# Nanobody mutations against DifB from Actinomycetes

Target, the DifB protein (possibly one domain of it): MTPAELRTTLLEFALSLPEAWRDAPWGEEDVVVKVRKKIFAFLGSDEDPSSVTVKLRDGHGHAMSLPGAKPTGYGLGRHGWVSLPLAEVAEDVELLCDWVEESYRLVAPKTLVARLDADADPAV

Starting nanobody, numbered sequentially rather than by an antibody scheme: QLQLQESGPGLVKPSETLSLTCTVSGGSILEEFPLWSWIRQPPGKGLEWIGHINYEGETKYNPSLKNRVTISVDTSKNQFSLKLSSVTAADTAVYYCARINIFTGLIDSRGQGTLVTVSS

The predicted pose of the binder on its target:
């Protein structure tokens, strides 16, 4: 799977989560996915599908073990955010979707997380 | 109470460099998460993000401005600044400095704005 195809898959999965929506607060080169007003995934752009950035707790150790994984800059790394180079992790689609969902669960209102659990219907 | 104030020349000639400074008071530019940002609004148009800088000097710029942008921070003066090179009439706008929350991408504090006119 190419980085661009992987990015598209992650974006579609993120948008399948309850009340998730796409925004580009710094222009179309910086696509994010939000729940309510908070970002839970950074996905860059179609023209530069170099990385995905998500907030992790349970998956944090595993994510940091992957090639090219880094704590996210701007101080976000101290708050659980990890940046993953898509070219280095392109074979781990299901795992990356699980981490996008974990980020959602950490960021979203608990009522939306409860709805996700009650549906028992995986988005992908 | 956090306040941001733009300063700099209101008139710039074509091909020259637009230079603005934002003075931050009632808070510290050394805060870890804020994105210290420049935004502009051309006449009759919406807001356009120019770029931002954090306390460590990490920057990001709007690629549509063709690398004409430099944003810098002076922590000793609690200030950050904008330089936009090779200006044309299209760069005439009200320029705002702002603090943007990295977790939301939303402006949580903004200056009053300063009109910069590019005119020969």
């Amino acid at each position: 799977m190419t980085p661009a195809e992987l990015r598209t898959t992650l974006l579609e999965f993120a948008l399948s989560l309850p009340e998730a929506w796409r925004d580009a607060p710094w222009g179309e080169e910086d696509v994010v996915v939000k729940v309510r007003k908070k970002i839970f995934a950074f996905l860059g752009s179609d023209e530069d599908p170099s990385s995905v950035t998500v907030k992790l707790r349970d998956g944090h150790g595993h994510a940091m073990s992957l090639p090219g994984a880094k704590p996210t800059g701007y101080g976000l790394g101290r708050h659980g955010w990890v940046s993953l180079p898509l070219a280095e992790v392109a074979e781990d689609v299901e795992l990356l979707c699980d981490w996008v969902e974990e980020s959602y669960r950490l960021v979203a209102p608990k009522t939306l997380v409860a709805r996700l659990d009650a549906d028992a219907d995986p988005a992908v | 109470q956090l306040q941001l104030q733009e300063s700099g020349p209101g008139l710039v000639k074509p091909s020259e460099t637009l230079s603005l400074t934002c003075t931050v008071s009632g808070g510290s530019i050394l805060e870890e998460f804020p994105l210290w940002s420049w935004i502009r609004q051309p006449p009759g148009k919406g807001l356009e993000w120019i770029g931002h800088i954090n306390y460590e000097g990490e920057t990001k710029y709007n690629p549509s401005l063709k690398n004409r942008v430099t944003i810098s921070v002076d922590t000793s003066k609690n200030q950050f600044s904008l330089k936009l090179s090779s200006v044309t009439a299209a760069d005439t706008a009200v320029y705002y400095c702002a603090r943007i929350n990295i977790f939301t991408g939303l402006i949580d504090s903004r200056g009053q704005g300063t009109l910069v006119t590019v005119s020969s």

All structures and outcomes here come from a structure prediction model, and none has been tested experimentally.

## Step 1: F103L

F103, in the binder's CDR3, rests against target L76 and forms a backbone-to-backbone hydrogen bond with target I39. With leucine here, predicted binding is stronger, and the variant becomes the incumbent. L103 keeps both interactions and also reaches target W81, so it may fit this hydrophobic patch more comfortably than a rigid ring does.

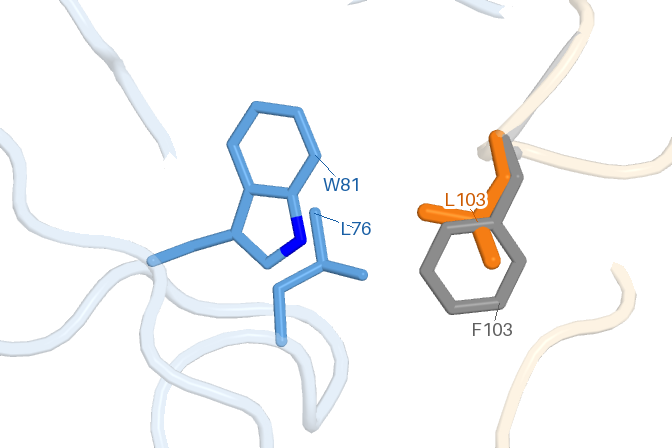
F103L beside target L76 and W81, with the old side chain in gray, the new one in orange and target residues in blue. Dashes in these pictures mark polar contacts in a single prediction; the discussion ignores those that don't recur across predictions.

## Step 2: T104W

The next CDR3 residue, T104, lies against target K37 while its backbone hydrogen-bonds to target K34. Predicted affinity falls sharply with tryptophan, and the mutation is dropped. The model cannot place this variant reliably, which leaves no contacts to read, but the indole is plausibly too bulky for the site.

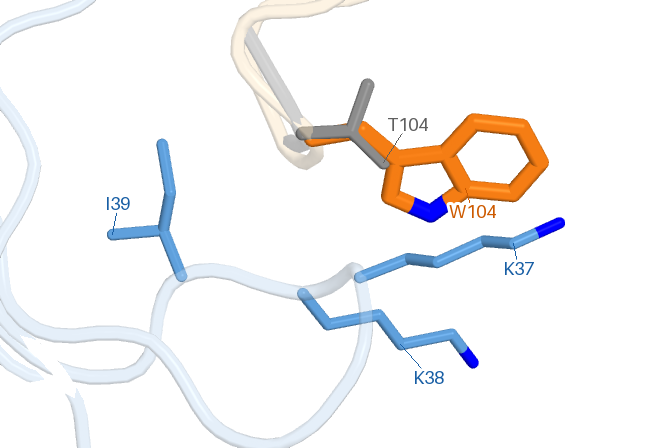
T104W with target K37, K38 and I39.

## Step 3: T104L

Leucine now replaces the same threonine, which touches target K34 and K37. This variant is predicted to bind far worse, so T104 stays. Again no dependable binding geometry emerges. Leucine is much smaller than tryptophan, which suggests that threonine's polarity or shape matters as well as its size.

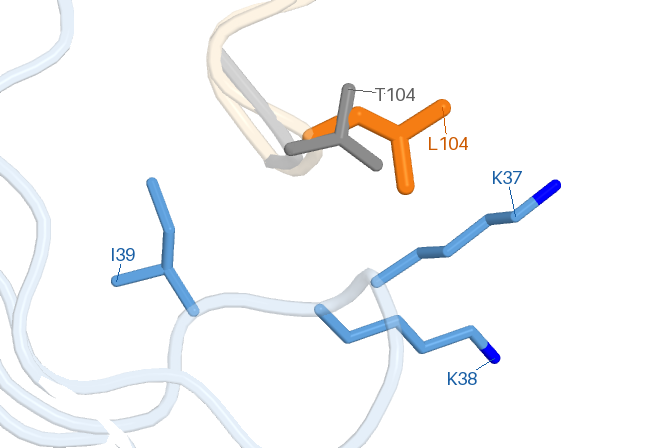
T104L next to target K37, K38 and I39.

## Step 4: K60R

In the binder's CDR2, K60 lies against target D30 and forms a salt bridge with it. Arginine leaves predicted binding essentially unchanged, and the incumbent keeps lysine. R60 preserves the D30 interactions and adds a salt bridge to target E29. The extra pairing may bring little because exposed charges are already well solvated by water.

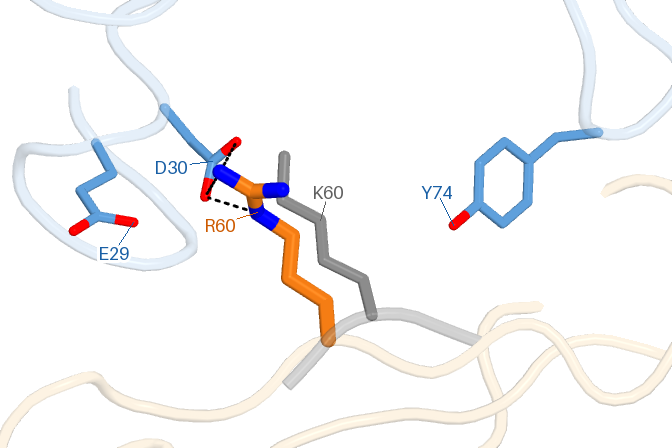
K60R with target E29, D30 and Y74.

## Step 5: L35P

L35 in CDR1 touches the aromatic rings of target W26 and Y74. Computed binding goes down with proline, and leucine is retained.

P35 reaches only Y74. Binder H52 gains a hydrogen bond to Y74 but loses W26, while binder K60 and I102 lose their packing against target D30 and Y74 respectively. Proline's short reach and constrained backbone probably disturb how the surrounding surface sits.

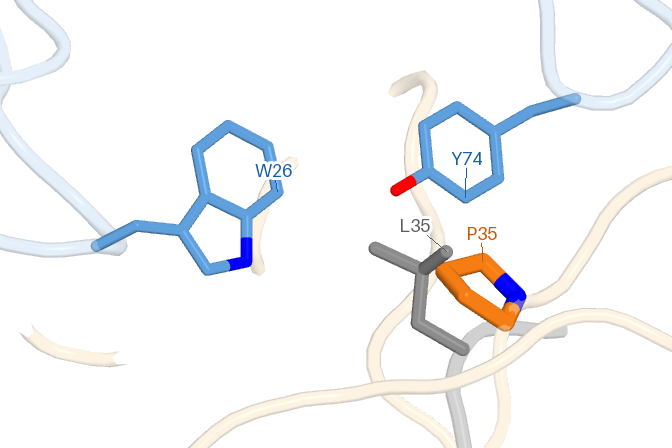
L35P beside target W26 and Y74.

## Step 6: T104D

This mutation puts a negative charge in place of binder T104, next to target K34 and K37. The result is inferior by the score and is set aside. D104 keeps the backbone hydrogen bond to K34 but no longer rests against K37. A complementary charge apparently does not make up for threonine's fit.

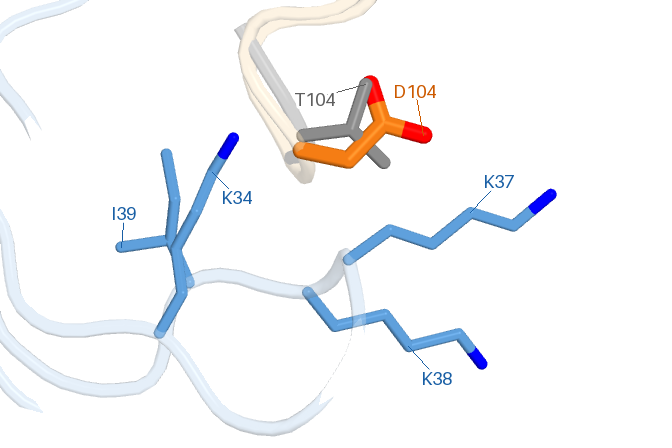
T104D among target K34, K37, K38 and I39.

## Step 7: L103I

Binder L103, which contacts target L76 and W81 and pairs with the I39 backbone, is exchanged for its isomer. Predicted binding is much weaker, so leucine remains. The model finds no convincing arrangement for the complex. Isoleucine branches at the beta carbon, and bulk so near the main chain could interfere with the I39 hydrogen bond.

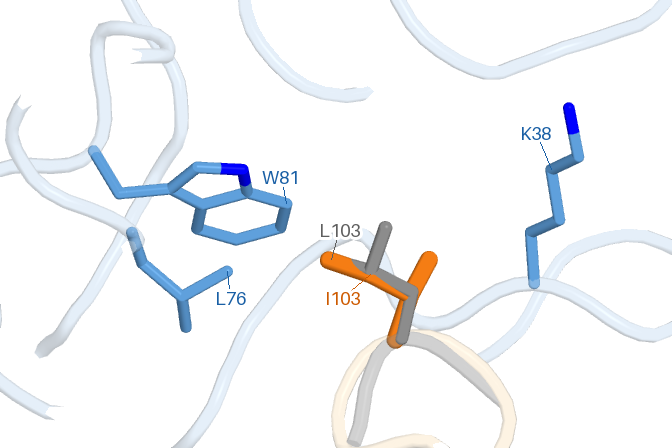
L103I with target K38, L76 and W81.

## Step 8: K60I

Isoleucine removes the charge that binder K60 uses to pair with target D30. Predicted affinity falls, and the incumbent stands. I60 touches target Y74 and gives up D30. Since arginine is tolerated, the likely preference here is for a long, positive side chain that can reach the aspartate.

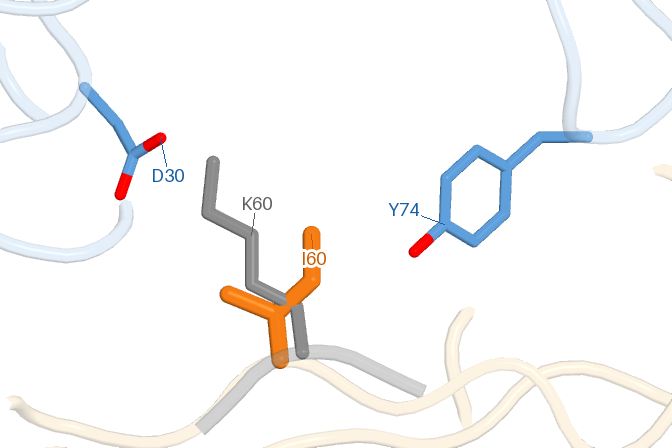
K60I near target D30 and Y74.

## Step 9: I102A

I102 in CDR3 sits against target Y74 and L76. Trimming it to alanine sends computed binding steeply down, and the mutation is discarded. There is no trustworthy pose to inspect, but a methyl group presumably leaves empty the hydrophobic space that isoleucine fills.

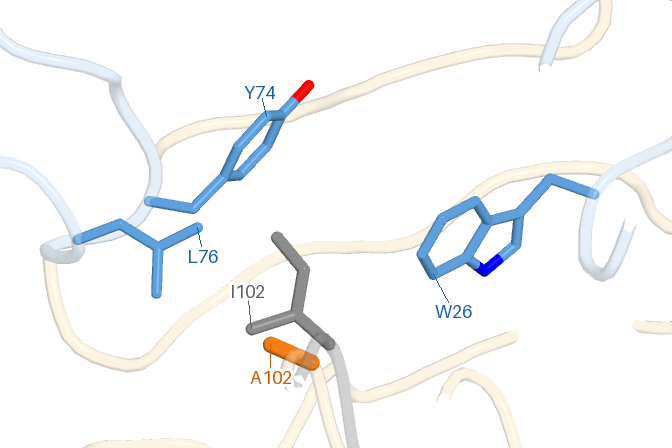
I102A with target W26, Y74 and L76.

## Step 10: L103V

Valine shortens binder L103, the partner of target I39, L76 and W81. The variant is far inferior by the score, and L103 is kept. As with isoleucine, the model cannot settle on a placement. Both residues are beta-branched, whereas leucine and phenylalanine are not, which strengthens the inference that branching next to this backbone is costly.

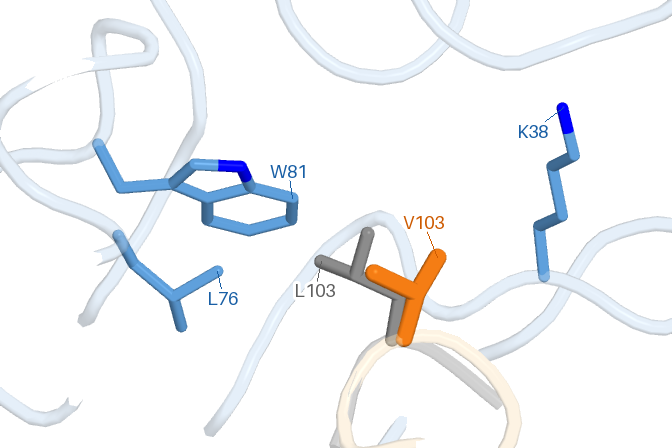
L103V beside target K38, L76 and W81.

## Step 11: T104Q

Glutamine offers a longer, neutral polar side chain where binder T104 meets target K34 and K37. It is predicted to bind worse and is not carried forward. Q104 retains both interactions, and binder H52 gains a hydrogen bond to target Y74, so the contacts do not explain the loss. Ordering a more flexible side chain is one possible cost.

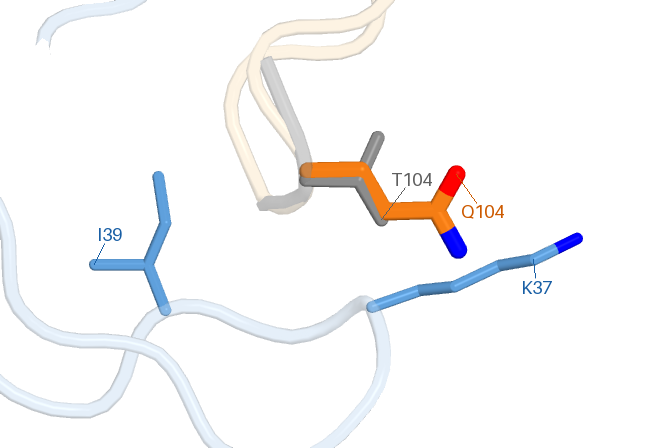
T104Q with target K37 and I39.

## Step 12: T59R

T59 in CDR2 only grazes target Y74. With arginine, predicted affinity rises, and T59R joins F103L in the incumbent.

R59 is just as marginal a neighbor of Y74. Elsewhere, binder H52 gains a hydrogen bond to Y74 and binder E32 loses contact with target G75. The benefit may be indirect, but that H52 bond also appears in lower-ranked variants, so the cause remains unclear.

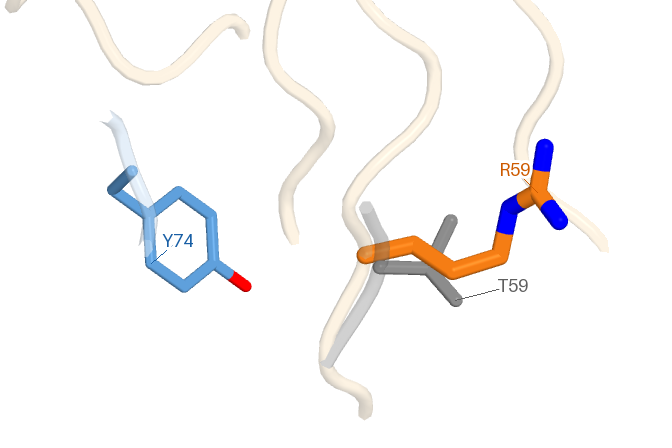
T59R next to target Y74.

## Step 13: L35S

A small, polar serine replaces binder L35 against target W26 and Y74. Predicted binding is far weaker, leaving the incumbent unchanged.

S35 hardly reaches either ring. Binder E58 gains a backbone hydrogen bond to Y74 and binder I100 settles against W26, but these do not compensate. Together with the proline result, this suggests that position 35 needs enough hydrophobic bulk to span both aromatics.

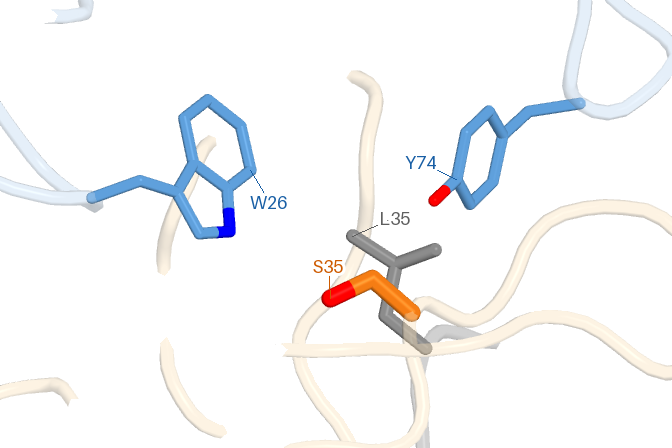
L35S with target W26 and Y74.

## Step 14: I100G

In the incumbent, CDR3 residue I100 makes only glancing contact with target W26, and glycine removes its side chain altogether. Computed binding goes up, so I100G is carried forward with F103L and T59R.

G100 has no persistent contact with the target, but binder Y55 gains a hydrogen bond to target R78. Less bulk or more backbone freedom may let the loops seat more favorably.

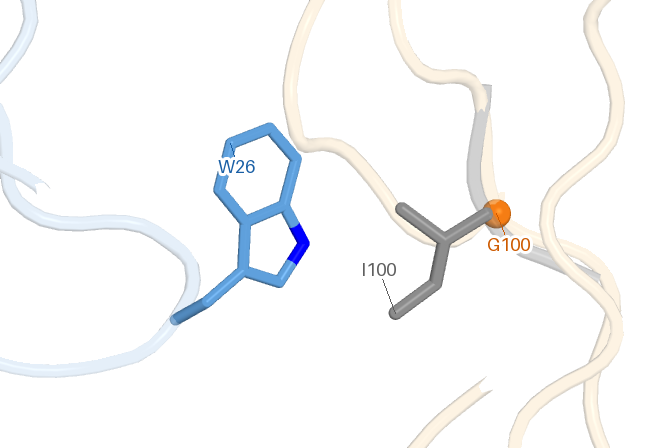
I100G beside target W26.

## Step 15: E32Y

E32 in CDR1 now forms a salt bridge with target R78 and a hydrogen bond with target H79. The tyrosine variant is predicted to bind much worse and is rejected.

Y32 leans on H79 but makes neither polar interaction. The binder also loses the Y55 hydrogen bond to R78, along with the R59 backbone hydrogen bond and I102 packing at target Y74. Glutamate probably anchors this edge of the interface and helps hold the other loops in position.

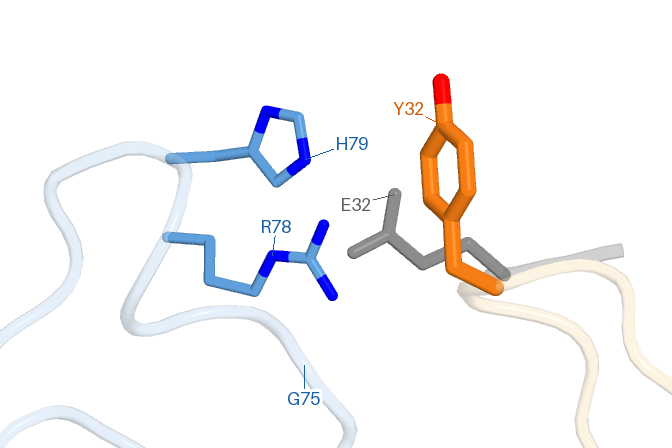
E32Y with target G75, R78 and H79.

## Step 16: T104R

Arginine takes the place of binder T104, which still contacts target K34 and K37. Predicted affinity falls a long way, and threonine is retained. The modelled complex is too uncertain to interpret, though a long, positive side chain among lysines would plausibly suffer both crowding and repulsion.

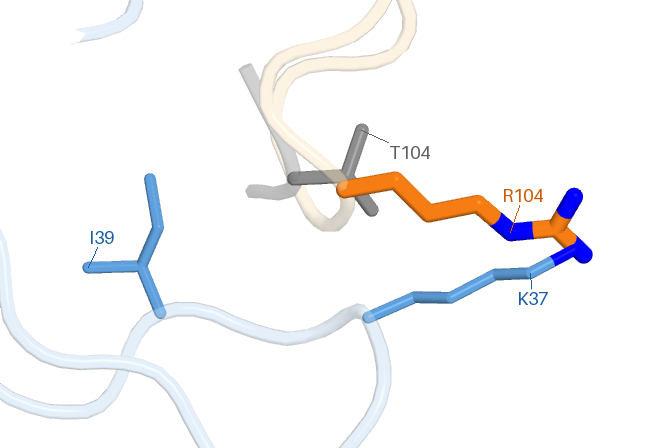
T104R laid onto the earlier design's pose, with target K37 and I39.

## Step 17: L103F

This mutation restores the starting phenylalanine at binder position 103, where leucine currently touches target L76 and pairs with the I39 backbone. Computed binding goes down, so the incumbent keeps L103.

F103 makes the same direct contacts. Binder E32 and F33 now touch target G75, but hydrogen bonds are lost from binder E32, Y55 and R59 to target H79, R78 and Y74 respectively. Leucine is favored even without the W81 contact seen in step 1, so its advantage may lie in how the whole binder sits.

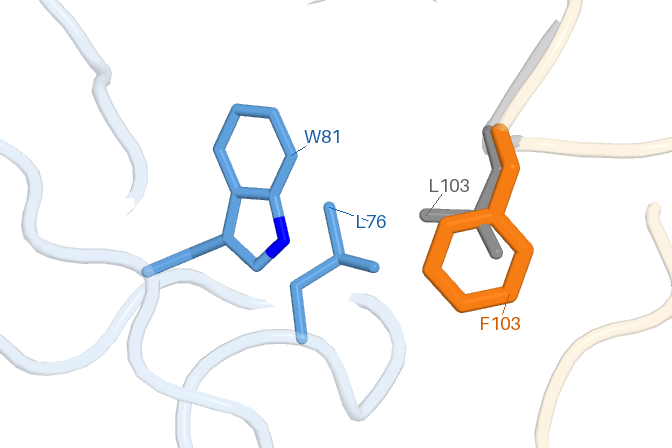
L103F near target L76 and W81.

## The final design: T59R, I100G and F103L

The best design overall is the incumbent from step 14: QLQLQESGPGLVKPSETLSLTCTVSGGSILEEFPLWSWIRQPPGKGLEWIGHINYEGERKYNPSLKNRVTISVDTSKNQFSLKLSSVTAADTAVYYCARGNILTGLIDSRGQGTLVTVSS

Its predicted binding is far stronger than that of the starting nanobody, and the model is confident in its interface.

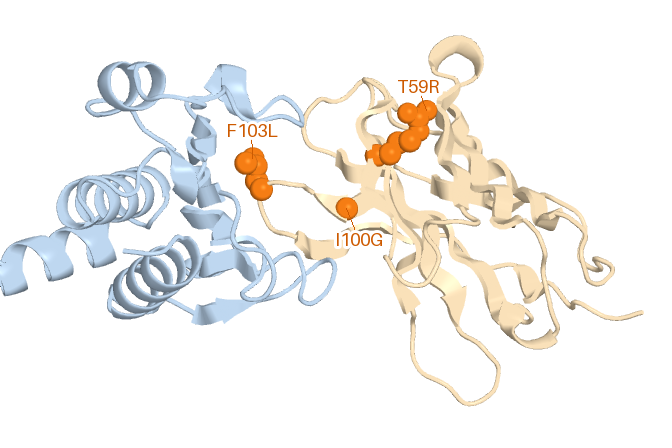
The whole final complex, with the target in pale blue, the binder in pale orange and the changes T59R, I100G and F103L as orange spheres.

## What DifB wants from a binder

The predictions favor hydrophobic coverage of target W26, Y74 and L76. Binder L35 and I102 supply much of it, and shrinking either is costly. Binder F33, W49, H52, N54 and E58 also line this patch, although they are not varied here.

In CDR3, the favored arrangement has backbone hydrogen bonds from binder positions 103 and 104 to target I39 and K34. Leucine does best at 103, ahead of phenylalanine, and beta-branched isoleucine and valine are the residues to avoid. Position 104 prefers compact, polar threonine: predicted affinity falls with aspartate or glutamine, and falls steeply with tryptophan, leucine or arginine.

Around this core, the predictions favor complementary charges: glutamate at binder 32 facing target R78 and H79, and lysine or arginine at binder 60 facing target D30. They also favor arginine at binder 59 and glycine at 100, which shows that positions with little direct contact can still influence predicted binding.